# Reading the interface of a minibinder and a DUF695 protein

Our starting design is a 72-residue minibinder that lays an N-terminal loop and two helices against a largely helical face of its target, a DUF695 domain-containing protein from Eubacteriales.

Target sequence: MSVLDRNVIDFGHEDDDKVTLCISDHIPWDSEILRAHLEVLQDKVNDYLDYIASGQIYEDFGGNGKTPNIKIIFCHKPTKEVEFFLNKIKETVINNEYTFEWIYRPV

Starting design: MSNSGGSNFLQRFPPIFDKFELYVKLKKSSDPEDQKEAEKVKKELEKLFDKRMKEYAKAMKKRREEYKKLKQ

The two are predicted to dock like this:
Amino acid sequence: MSVLDRNVIDFGHEDDDKVTLCISDHIPWDSEILRAHLEVLQDKVNDYLDYIASGQIYEDFGGNGKTPNIKIIFCHKPTKEVEFFLNKIKETVINNEYTFEWIYRPV
Amino acid sequence: MSNSGGSNFLQRFPPIFDKFELYVKLKKSSDPEDQKEAEKVKKELEKLFDKRMKEYAKAMKKRREEYKKLKQ
């Protein structure tokens, strides 16, 4: 499962205080596909936010009362400009009592 | 499958992506005028993000309230 697969949660895990929903993003940060890449990533984040907002996360994970967290796992390190874009998304998610993060995990 | 089940609030916003592509292009230029324009475009992006995010926050609050009613 990856960022290109709409309407699915790639994977998730539960901790003591959080339910983390992960997005697996294997797409390179080539300028020629940058817009398309960010468009599919935004769509995937939106799908996760809908999943959380509907309450489905609590029915599937049983972690009612835990903080939802969206975590993007990038195979390719985001550029500074991409990080600006991601930080704007993060500002919205934090304001809605969810958390949002990303990591770079080279293959 | 149709996207009729997805949230209309969270669909793509072409003006943000148009402006972001322009911003990235201007930031790569060595022309001082392009760097000045890049700063202007960045400010426009911030405004578009802020507007979109306010609409999103309102929709998310409504959905959370609907969920609470279902849980009783």

In the binder's loop, Leu10 rests on target Asn46, and Arg12 pairs with target Glu39 and Asp43. The first helix sets Phe17 and Phe20 against target Leu38 and Phe85, while its Asp18 and Glu21 form salt bridges with target Arg35. The second helix runs from target Phe84 past Thr92 to Ser54.

All structures and outcomes here are computed, not measured, and may be mistaken. Each mutant is built on and compared with the current lead, the best design so far, and its substitutions are kept only if it takes over.

## The loop and the second helix

Binder Ile16 grazes target Phe85, and binder Glu46 lies against target Phe84. Does changing isoleucine 16 to threonine and glutamate 46 to leucine damage the interface?

Result: Yes, predicted binding suffers greatly. The mutant cannot be placed reliably on the target, and neither substitution can be singled out.

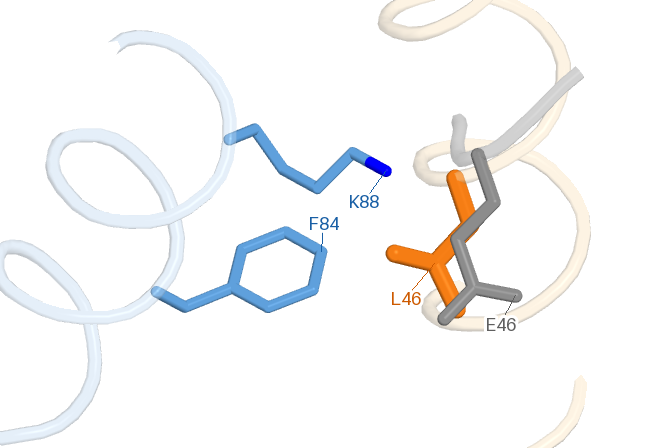
Glutamate 46 to leucine beside target Phe84 and Lys88, with the old side chain gray, the new one orange and target residues blue. In every panel, a dashed line is a polar contact in that particular model; a bond that most other predictions lack is treated as absent in the text.

Binder Gln11 only brushes target Asn46. Does glutamine 11 to proline weaken or strengthen the association?

Result: It strengthens the modelled association, and this mutant becomes the current lead. Pro11 makes a backbone hydrogen bond to target Gln42, and binder Phe9 settles on target Asp50 and Ala53. Proline restricts the backbone, which may favor a loop shape that fits here.

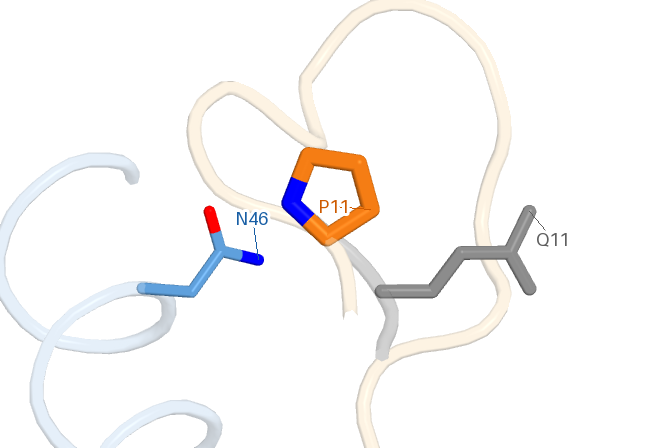
Glutamine 11 to proline, beside target Asn46.

Binder Glu46 now touches target Phe84 and Lys88. How does glutamate 46 to isoleucine affect the favorability of binding?

Result: Computed favorability falls sharply, with no dependable binding arrangement. Despite the neighboring aromatic ring, this site may prefer a long, polar side chain to a branched hydrocarbon.

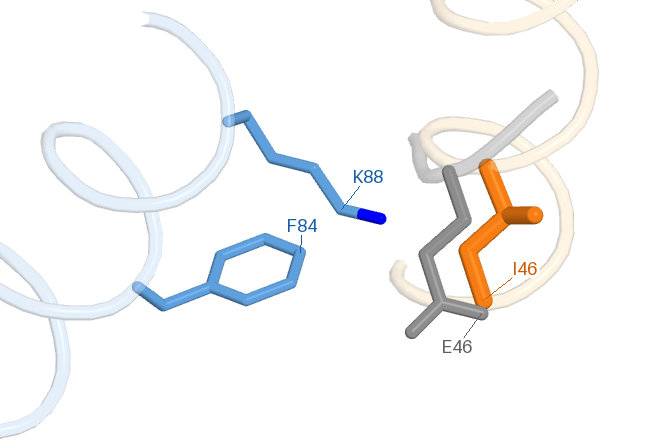
Glutamate 46 to isoleucine, overlaid on the earlier pose, with target Phe84 and Lys88.

Binder Arg12 forms salt bridges with target Glu39 and Asp43, as binder Arg64 does with target Glu97. Is arginine 12 to asparagine with arginine 64 to valine affinity-enhancing, affinity-reducing or neutral?

Result: Strongly affinity-reducing, by prediction. Asn12 scarcely reaches the acids, Val64 meets target Ala53, and binder Phe9 loses its contacts with target Asn46 and Ala53. The missing charge pairs probably matter, though we cannot divide the cost between them.

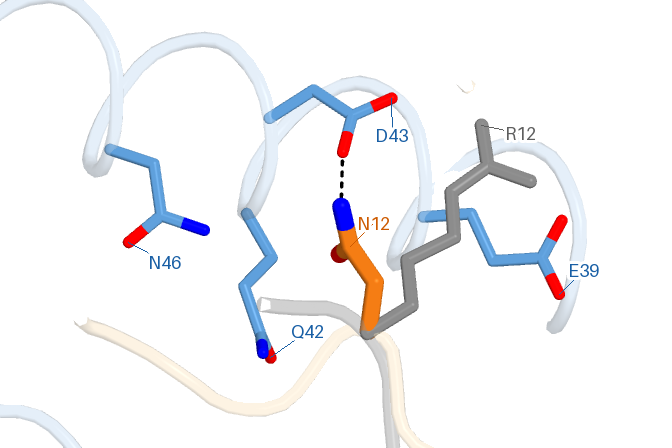
Arginine 12 to asparagine, with target Glu39, Gln42, Asp43 and Asn46.

Binder Met1 has no lasting partner, while Met53 leans on target Thr92. Do methionine 1 to tyrosine and methionine 53 to serine harm the interface?

Result: No, predicted binding holds about level, and the current lead stays. Tyr1 remains free, while Ser53 touches target Thr92 and hydrogen-bonds to it, perhaps offsetting the loss of nonpolar bulk.

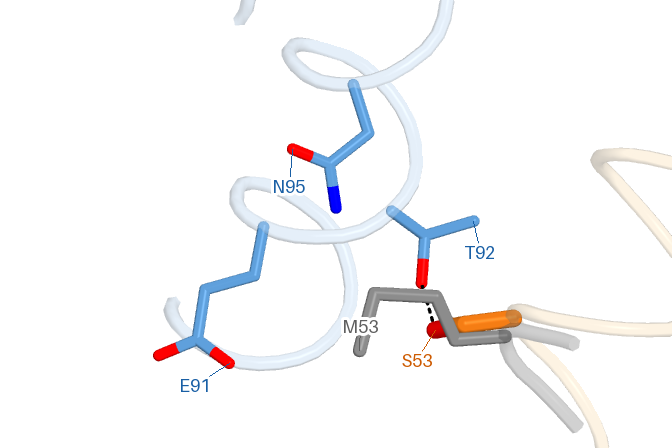
Methionine 53 to serine, with target Glu91, Thr92 and Asn95.

Binder Asn8 hydrogen-bonds to target Asn46, and binder Arg52 skims target Gln42. Do asparagine 8 to lysine and arginine 52 to tyrosine weaken or strengthen the association?

Result: They are predicted to weaken it. Lys8 loses the bond, and Tyr52 still only skims Gln42. Binder Phe13 gains contact with that glutamine, but Phe9 lets go of target Asn46, Leu49 and Asp50, suggesting a less well seated loop.

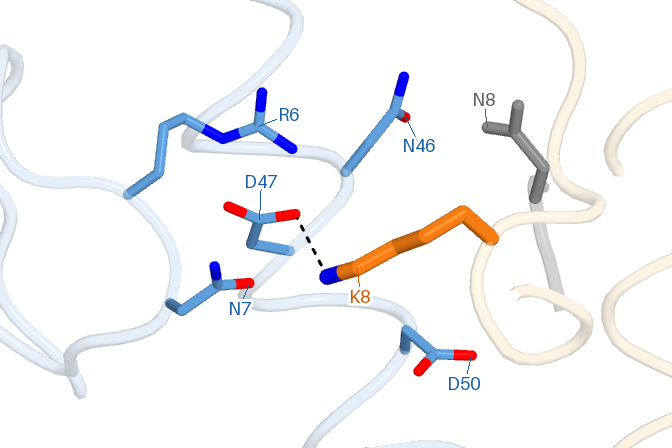
Asparagine 8 to lysine, with target Arg6, Asn7, Asn46, Asp47 and Asp50.

## Around the target's Phe84 and Phe85

Binder Glu46 and Phe49 rest on target Phe84 and Phe85 respectively, and both touch target Lys88. What do glutamate 46 to threonine and phenylalanine 49 to glutamine do to the favorability of binding?

Result: It goes down in the prediction. The binder sits differently, with Thr46 grazing target Glu32 and Ile33, and Gln49 hydrogen-bonding to the target backbone at Glu32, Arg35 and Ala36. The smaller pair may cover the aromatic patch too poorly to stay there.

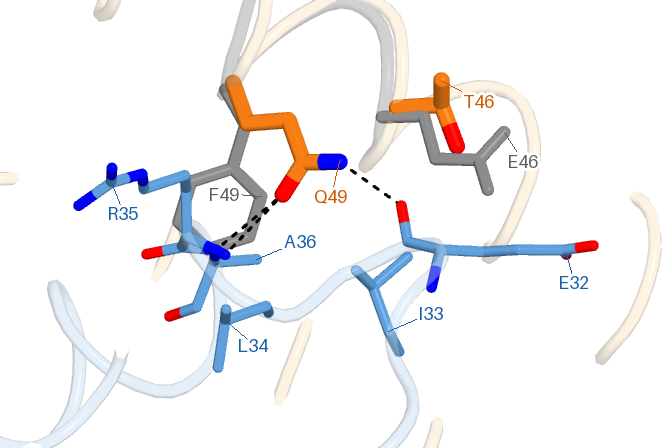
Phenylalanine 49 to glutamine and glutamate 46 to threonine, with the old binder overlaid on the new pose near target Glu32 through Ala36.

Binder Phe13 lightly touches target Gln42, and binder Tyr23 lies on target Glu81. How would you classify the effect on affinity of phenylalanine 13 to serine with tyrosine 23 to tryptophan?

Result: Affinity-enhancing, as computed, and both substitutions enter the current lead. Trp23 spans target Glu81 and Phe84, and binder Lys27 gains a salt bridge to that glutamate. Ser13 has no stable contact, and binder Arg12 loses its packing against target Asp43. The larger ring plausibly helps, but it is not tested alone.

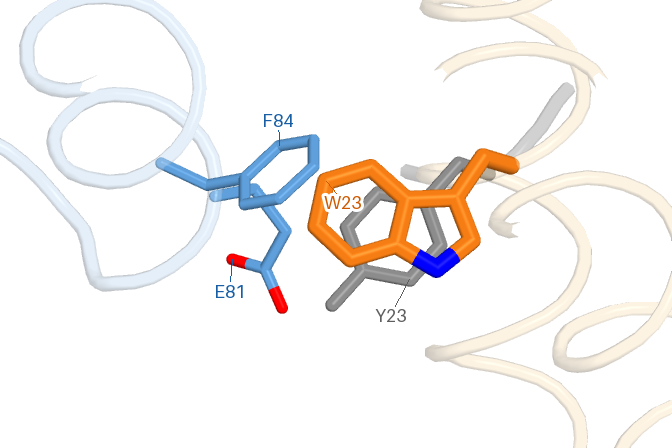
Tyrosine 23 to tryptophan, with target Glu81 and Phe84.

## Leu10 and its companions along the interface

Binder Leu10 nestles among target Gln42, Val45, Asn46, Leu49 and Ile89, its backbone hydrogen-bonding to Gln42 and Asn46. Does leucine 10 to proline damage the interface?

Result: No, binding is expected to hold, though the current lead is not replaced. Pro10 loses steady contact, and binder Pro11 and Arg52 lose their bonds to target Gln42. Binder Tyr56 now hydrogen-bonds to target Gln42 and Asn46, which may compensate.

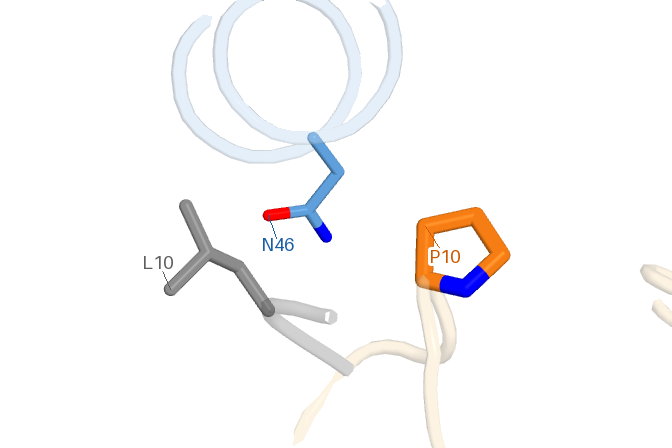
Leucine 10 to proline near target Asn46, with the old binder overlaid on the new pose.

Binder Asn8 now just grazes target Asn46, while binder Glu46 rests on target Phe84. Do asparagine 8 to lysine and glutamate 46 to aspartate loosen or tighten the association?

Result: They loosen the modelled association. Lys8 finds no partner, although Asp46 forms a salt bridge with target Lys88. Charge may not replace glutamate's reach to Phe84, but Lys8, present in an earlier setback too, could be responsible.

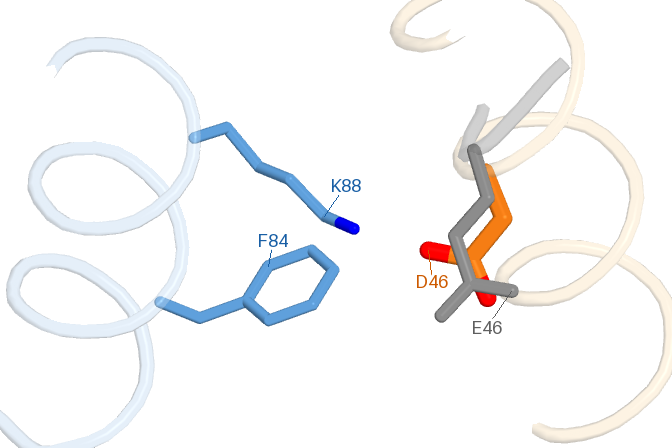
Glutamate 46 to aspartate, with target Phe84 and Lys88.

Binder Leu10 sits by target Val45, Leu49 and Ile89, and binder Tyr56 covers target Thr92 and Val93. How does the favorability of binding respond to leucine 10 to arginine with tyrosine 56 to phenylalanine?

Result: It is predicted to fall. Arg10 disengages, its loop neighbors lose contacts, and Phe56 lies on target Leu49 and Thr92. A charge probably suits leucine's nonpolar site poorly, and phenylalanine lacks the hydroxyl that may have compensated in the Pro10 mutant.

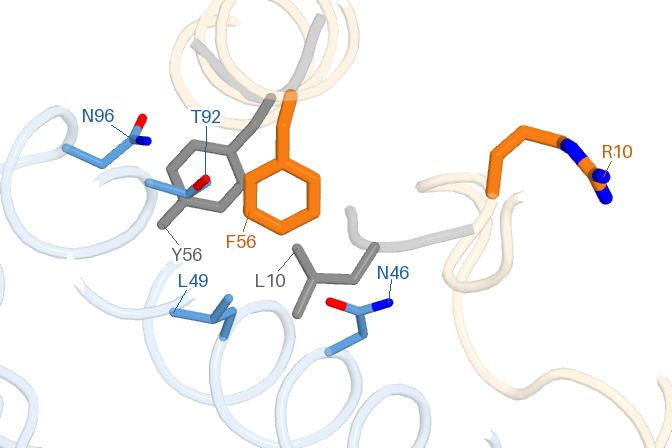
Leucine 10 to arginine and tyrosine 56 to phenylalanine, with the old binder overlaid on the new pose near target Asn46, Leu49, Thr92 and Asn96.

Take the same Leu10, along with binder Phe49 on target Phe85 and Lys88. Do leucine 10 to valine and phenylalanine 49 to tyrosine enhance, reduce or preserve affinity?

Result: They greatly reduce predicted affinity. No trustworthy pose emerges, so contacts cannot tell us whether the shorter branch, the added hydroxyl or both are responsible.

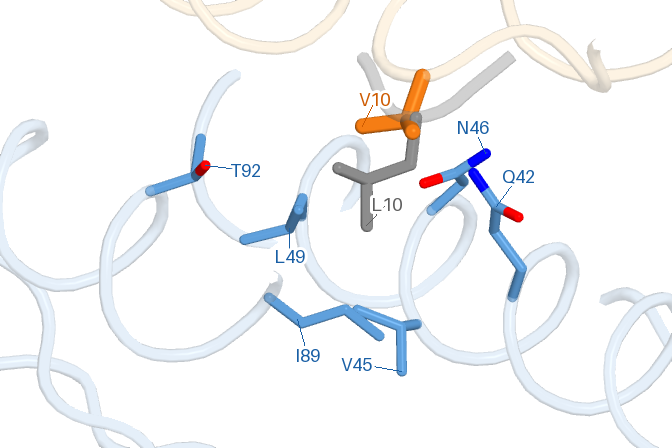
Leucine 10 to valine, with target Gln42, Val45, Asn46, Leu49, Ile89 and Thr92.

## The inner faces of the helices

Binder Phe17 lies across target Arg35, Leu38, Glu39 and Phe85, while binder Arg64 brushes target Tyr98. Do phenylalanine 17 to aspartate and arginine 64 to leucine hurt the interface?

Result: Yes, computed binding suffers severely, and the binder's placement becomes uncertain. A carboxylate beside nonpolar Leu38 and Phe85 and acidic Glu39 is a plausible cause, though Leu64 may contribute.

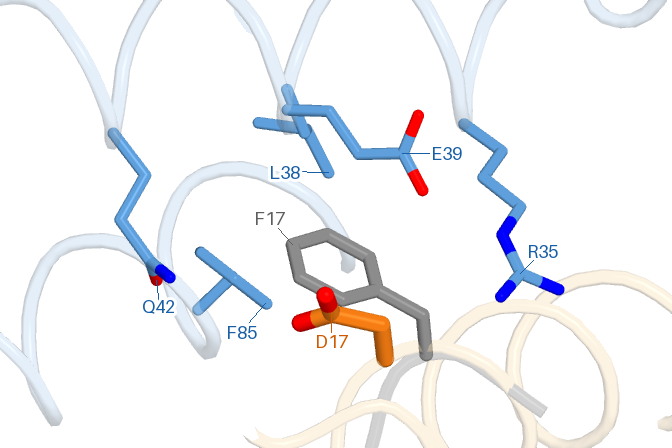
Phenylalanine 17 to aspartate, overlaid on the earlier pose, with target Arg35, Leu38, Glu39, Gln42 and Phe85.

Binder Tyr56 covers target Thr92 and Val93, and binder Arg63 pairs with target Asp50. Do tyrosine 56 to isoleucine and arginine 63 to tyrosine weaken or strengthen the association?

Result: They weaken it greatly in the prediction. Ile56 keeps only Thr92, Tyr63 trades the salt bridge for contact with target Ala53, and binder Leu10 slips off target Ile89. Lost packing and lost charge pairing may both count.

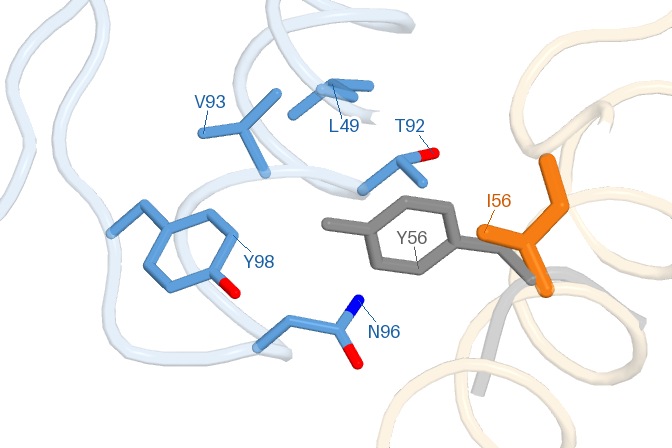
Tyrosine 56 to isoleucine, with target Leu49, Thr92, Val93, Asn96 and Tyr98.

Return to binder Phe17, on target Arg35, Leu38, Glu39 and Phe85. How does phenylalanine 17 to leucine affect the favorability of binding?

Result: Predicted favorability hardly moves, and the current lead keeps phenylalanine. Leu17 touches the same residues. Binder Ile16 and Phe20 gain contact with target Phe85 and Val82 respectively, while the loop loses backbone bonds to target Gln42. Nonpolar bulk seems to matter more here than aromaticity.

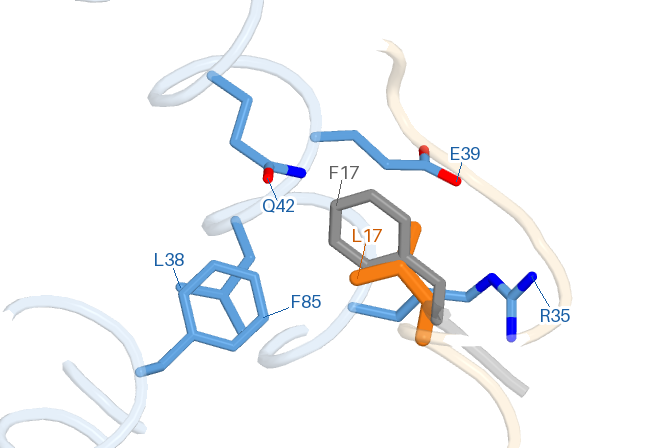
Phenylalanine 17 to leucine, with target Arg35, Leu38, Glu39, Gln42 and Phe85.

Binder Met1 is still unengaged, and Met53 still meets target Thr92. Is methionine 1 to asparagine with methionine 53 to isoleucine affinity-enhancing, affinity-reducing or neutral?

Result: Affinity-enhancing, by prediction, and the mutant becomes the current lead. Asn1 stays free, Ile53 keeps Thr92, and binder Leu10 now reaches that threonine too. The less flexible isoleucine may tighten local packing, although its effect is not isolated.

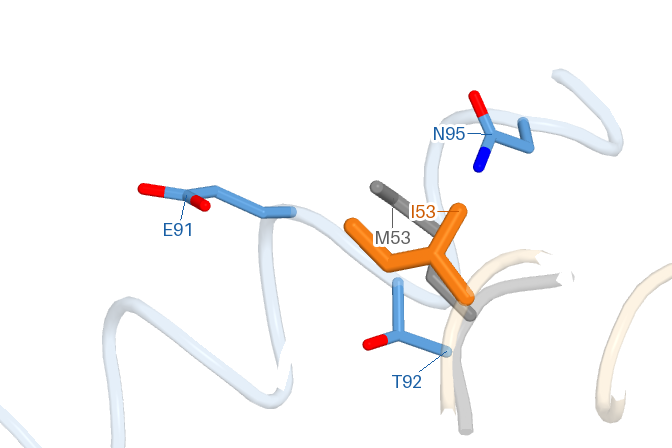
Methionine 53 to isoleucine, with target Glu91, Thr92 and Asn95.

## The polar edges

Binder Lys71 hydrogen-bonds to the backbone of target Ser54. Does lysine 71 to leucine damage the interface?

Result: Yes, modelled binding suffers. Leu71 makes no lasting contact, and although binder Phe9 and Leu10 gain some packing, that apparently fails to repay the lost bond.

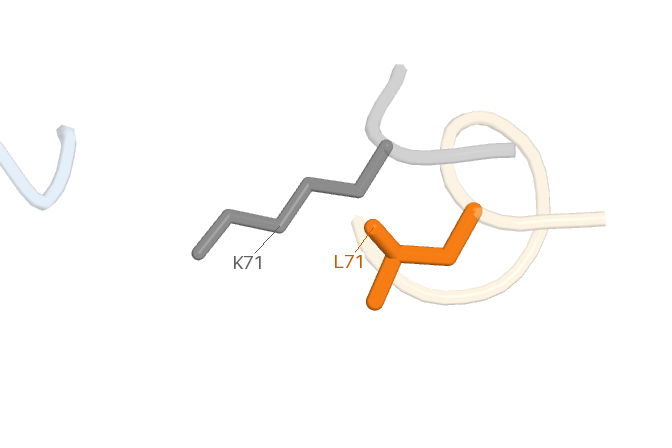
Lysine 71 to leucine, with the old binder overlaid on the new pose and no target residue near enough to draw.

Binder Arg12 bridges target Glu39 and Asp43, while binder Tyr67 hydrogen-bonds to target Asp50 and lies over its neighbors Ala53 and Ser54. Do arginine 12 to lysine and tyrosine 67 to threonine weaken or strengthen the association?

Result: They are expected to weaken it. Lys12 pairs only with Asp43, Thr67 loses touch, and binder Arg63 gives up its salt bridge to target Asp50. Arginine's broad charged group and tyrosine's reach may both be missed.

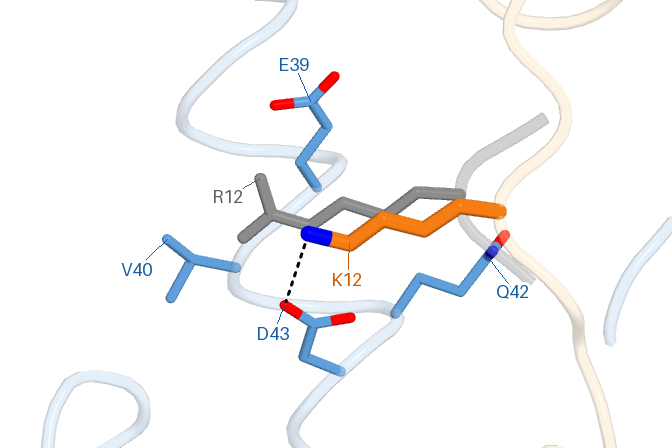
Arginine 12 to lysine, with target Glu39, Val40, Gln42 and Asp43.

Binder Glu46 lies against target Phe84. What does glutamate 46 to threonine, by itself, do to the favorability of binding?

Result: Computed favorability goes down. Thr46 only skims target Phe84 and Lys88, and binder Asp50 comes near the like-charged target Glu91. Threonine is polar but probably too short.

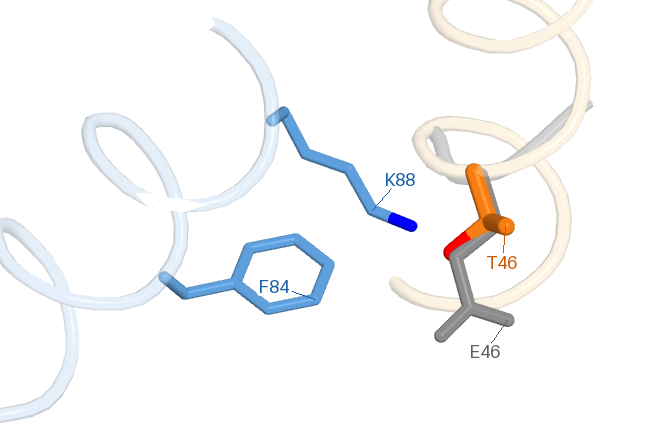
Glutamate 46 to threonine, with target Phe84 and Lys88.

## The whole interface

The best design overall carries methionine 1 to asparagine, glutamine 11 to proline, phenylalanine 13 to serine, tyrosine 23 to tryptophan and methionine 53 to isoleucine. It is predicted to bind far better than the start, with a confidently modelled interface.

Final design: NSNSGGSNFLPRSPPIFDKFELWVKLKKSSDPEDQKEAEKVKKELEKLFDKRIKEYAKAMKKRREEYKKLKQ

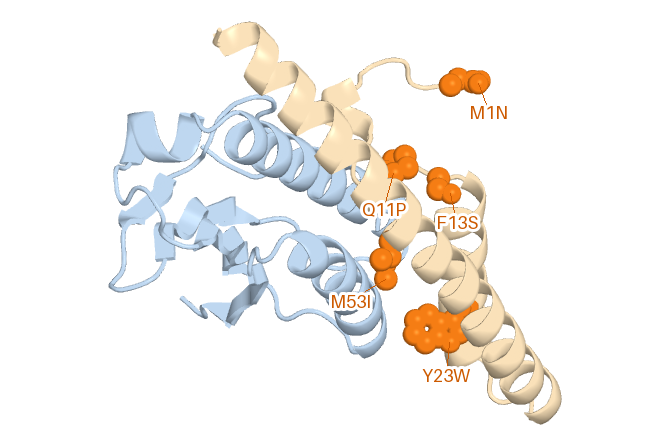
The final complex, with the target pale blue, the binder pale orange and side chains that differ from the start as orange spheres.

What, then, does this target want? In the binder's loop, the predictions favor proline at 11, with backbone bonds to target Gln42, and arginine at 12 to engage target Glu39 and Asp43. Leucine at 10 fits beside target Val45 and Leu49, although proline is tolerated.

On the helices, they favor nonpolar bulk around target Leu38 and Phe85: phenylalanine or leucine at 17, alongside Phe49 and the untested Phe20. Tryptophan at 23, reaching target Phe84, and isoleucine at 53, on target Thr92, each belong to a favorable pair of substitutions. Binder Tyr56, Arg63, Tyr67 and Lys71 extend the interface from target Val93 to Asp50 and Ser54, with long side chains that pack, pair charges or donate hydrogen bonds. At 46, glutamate fares better than every mutant that replaces it.

The predictions argue against short or hydrophobic side chains at binder position 46, and against leucine at 71. With less certainty, because the evidence comes from paired substitutions, they also discourage charge at 10 or 17, lysine at 8, replacing Phe49, and removing the arginines and tyrosines that face the target.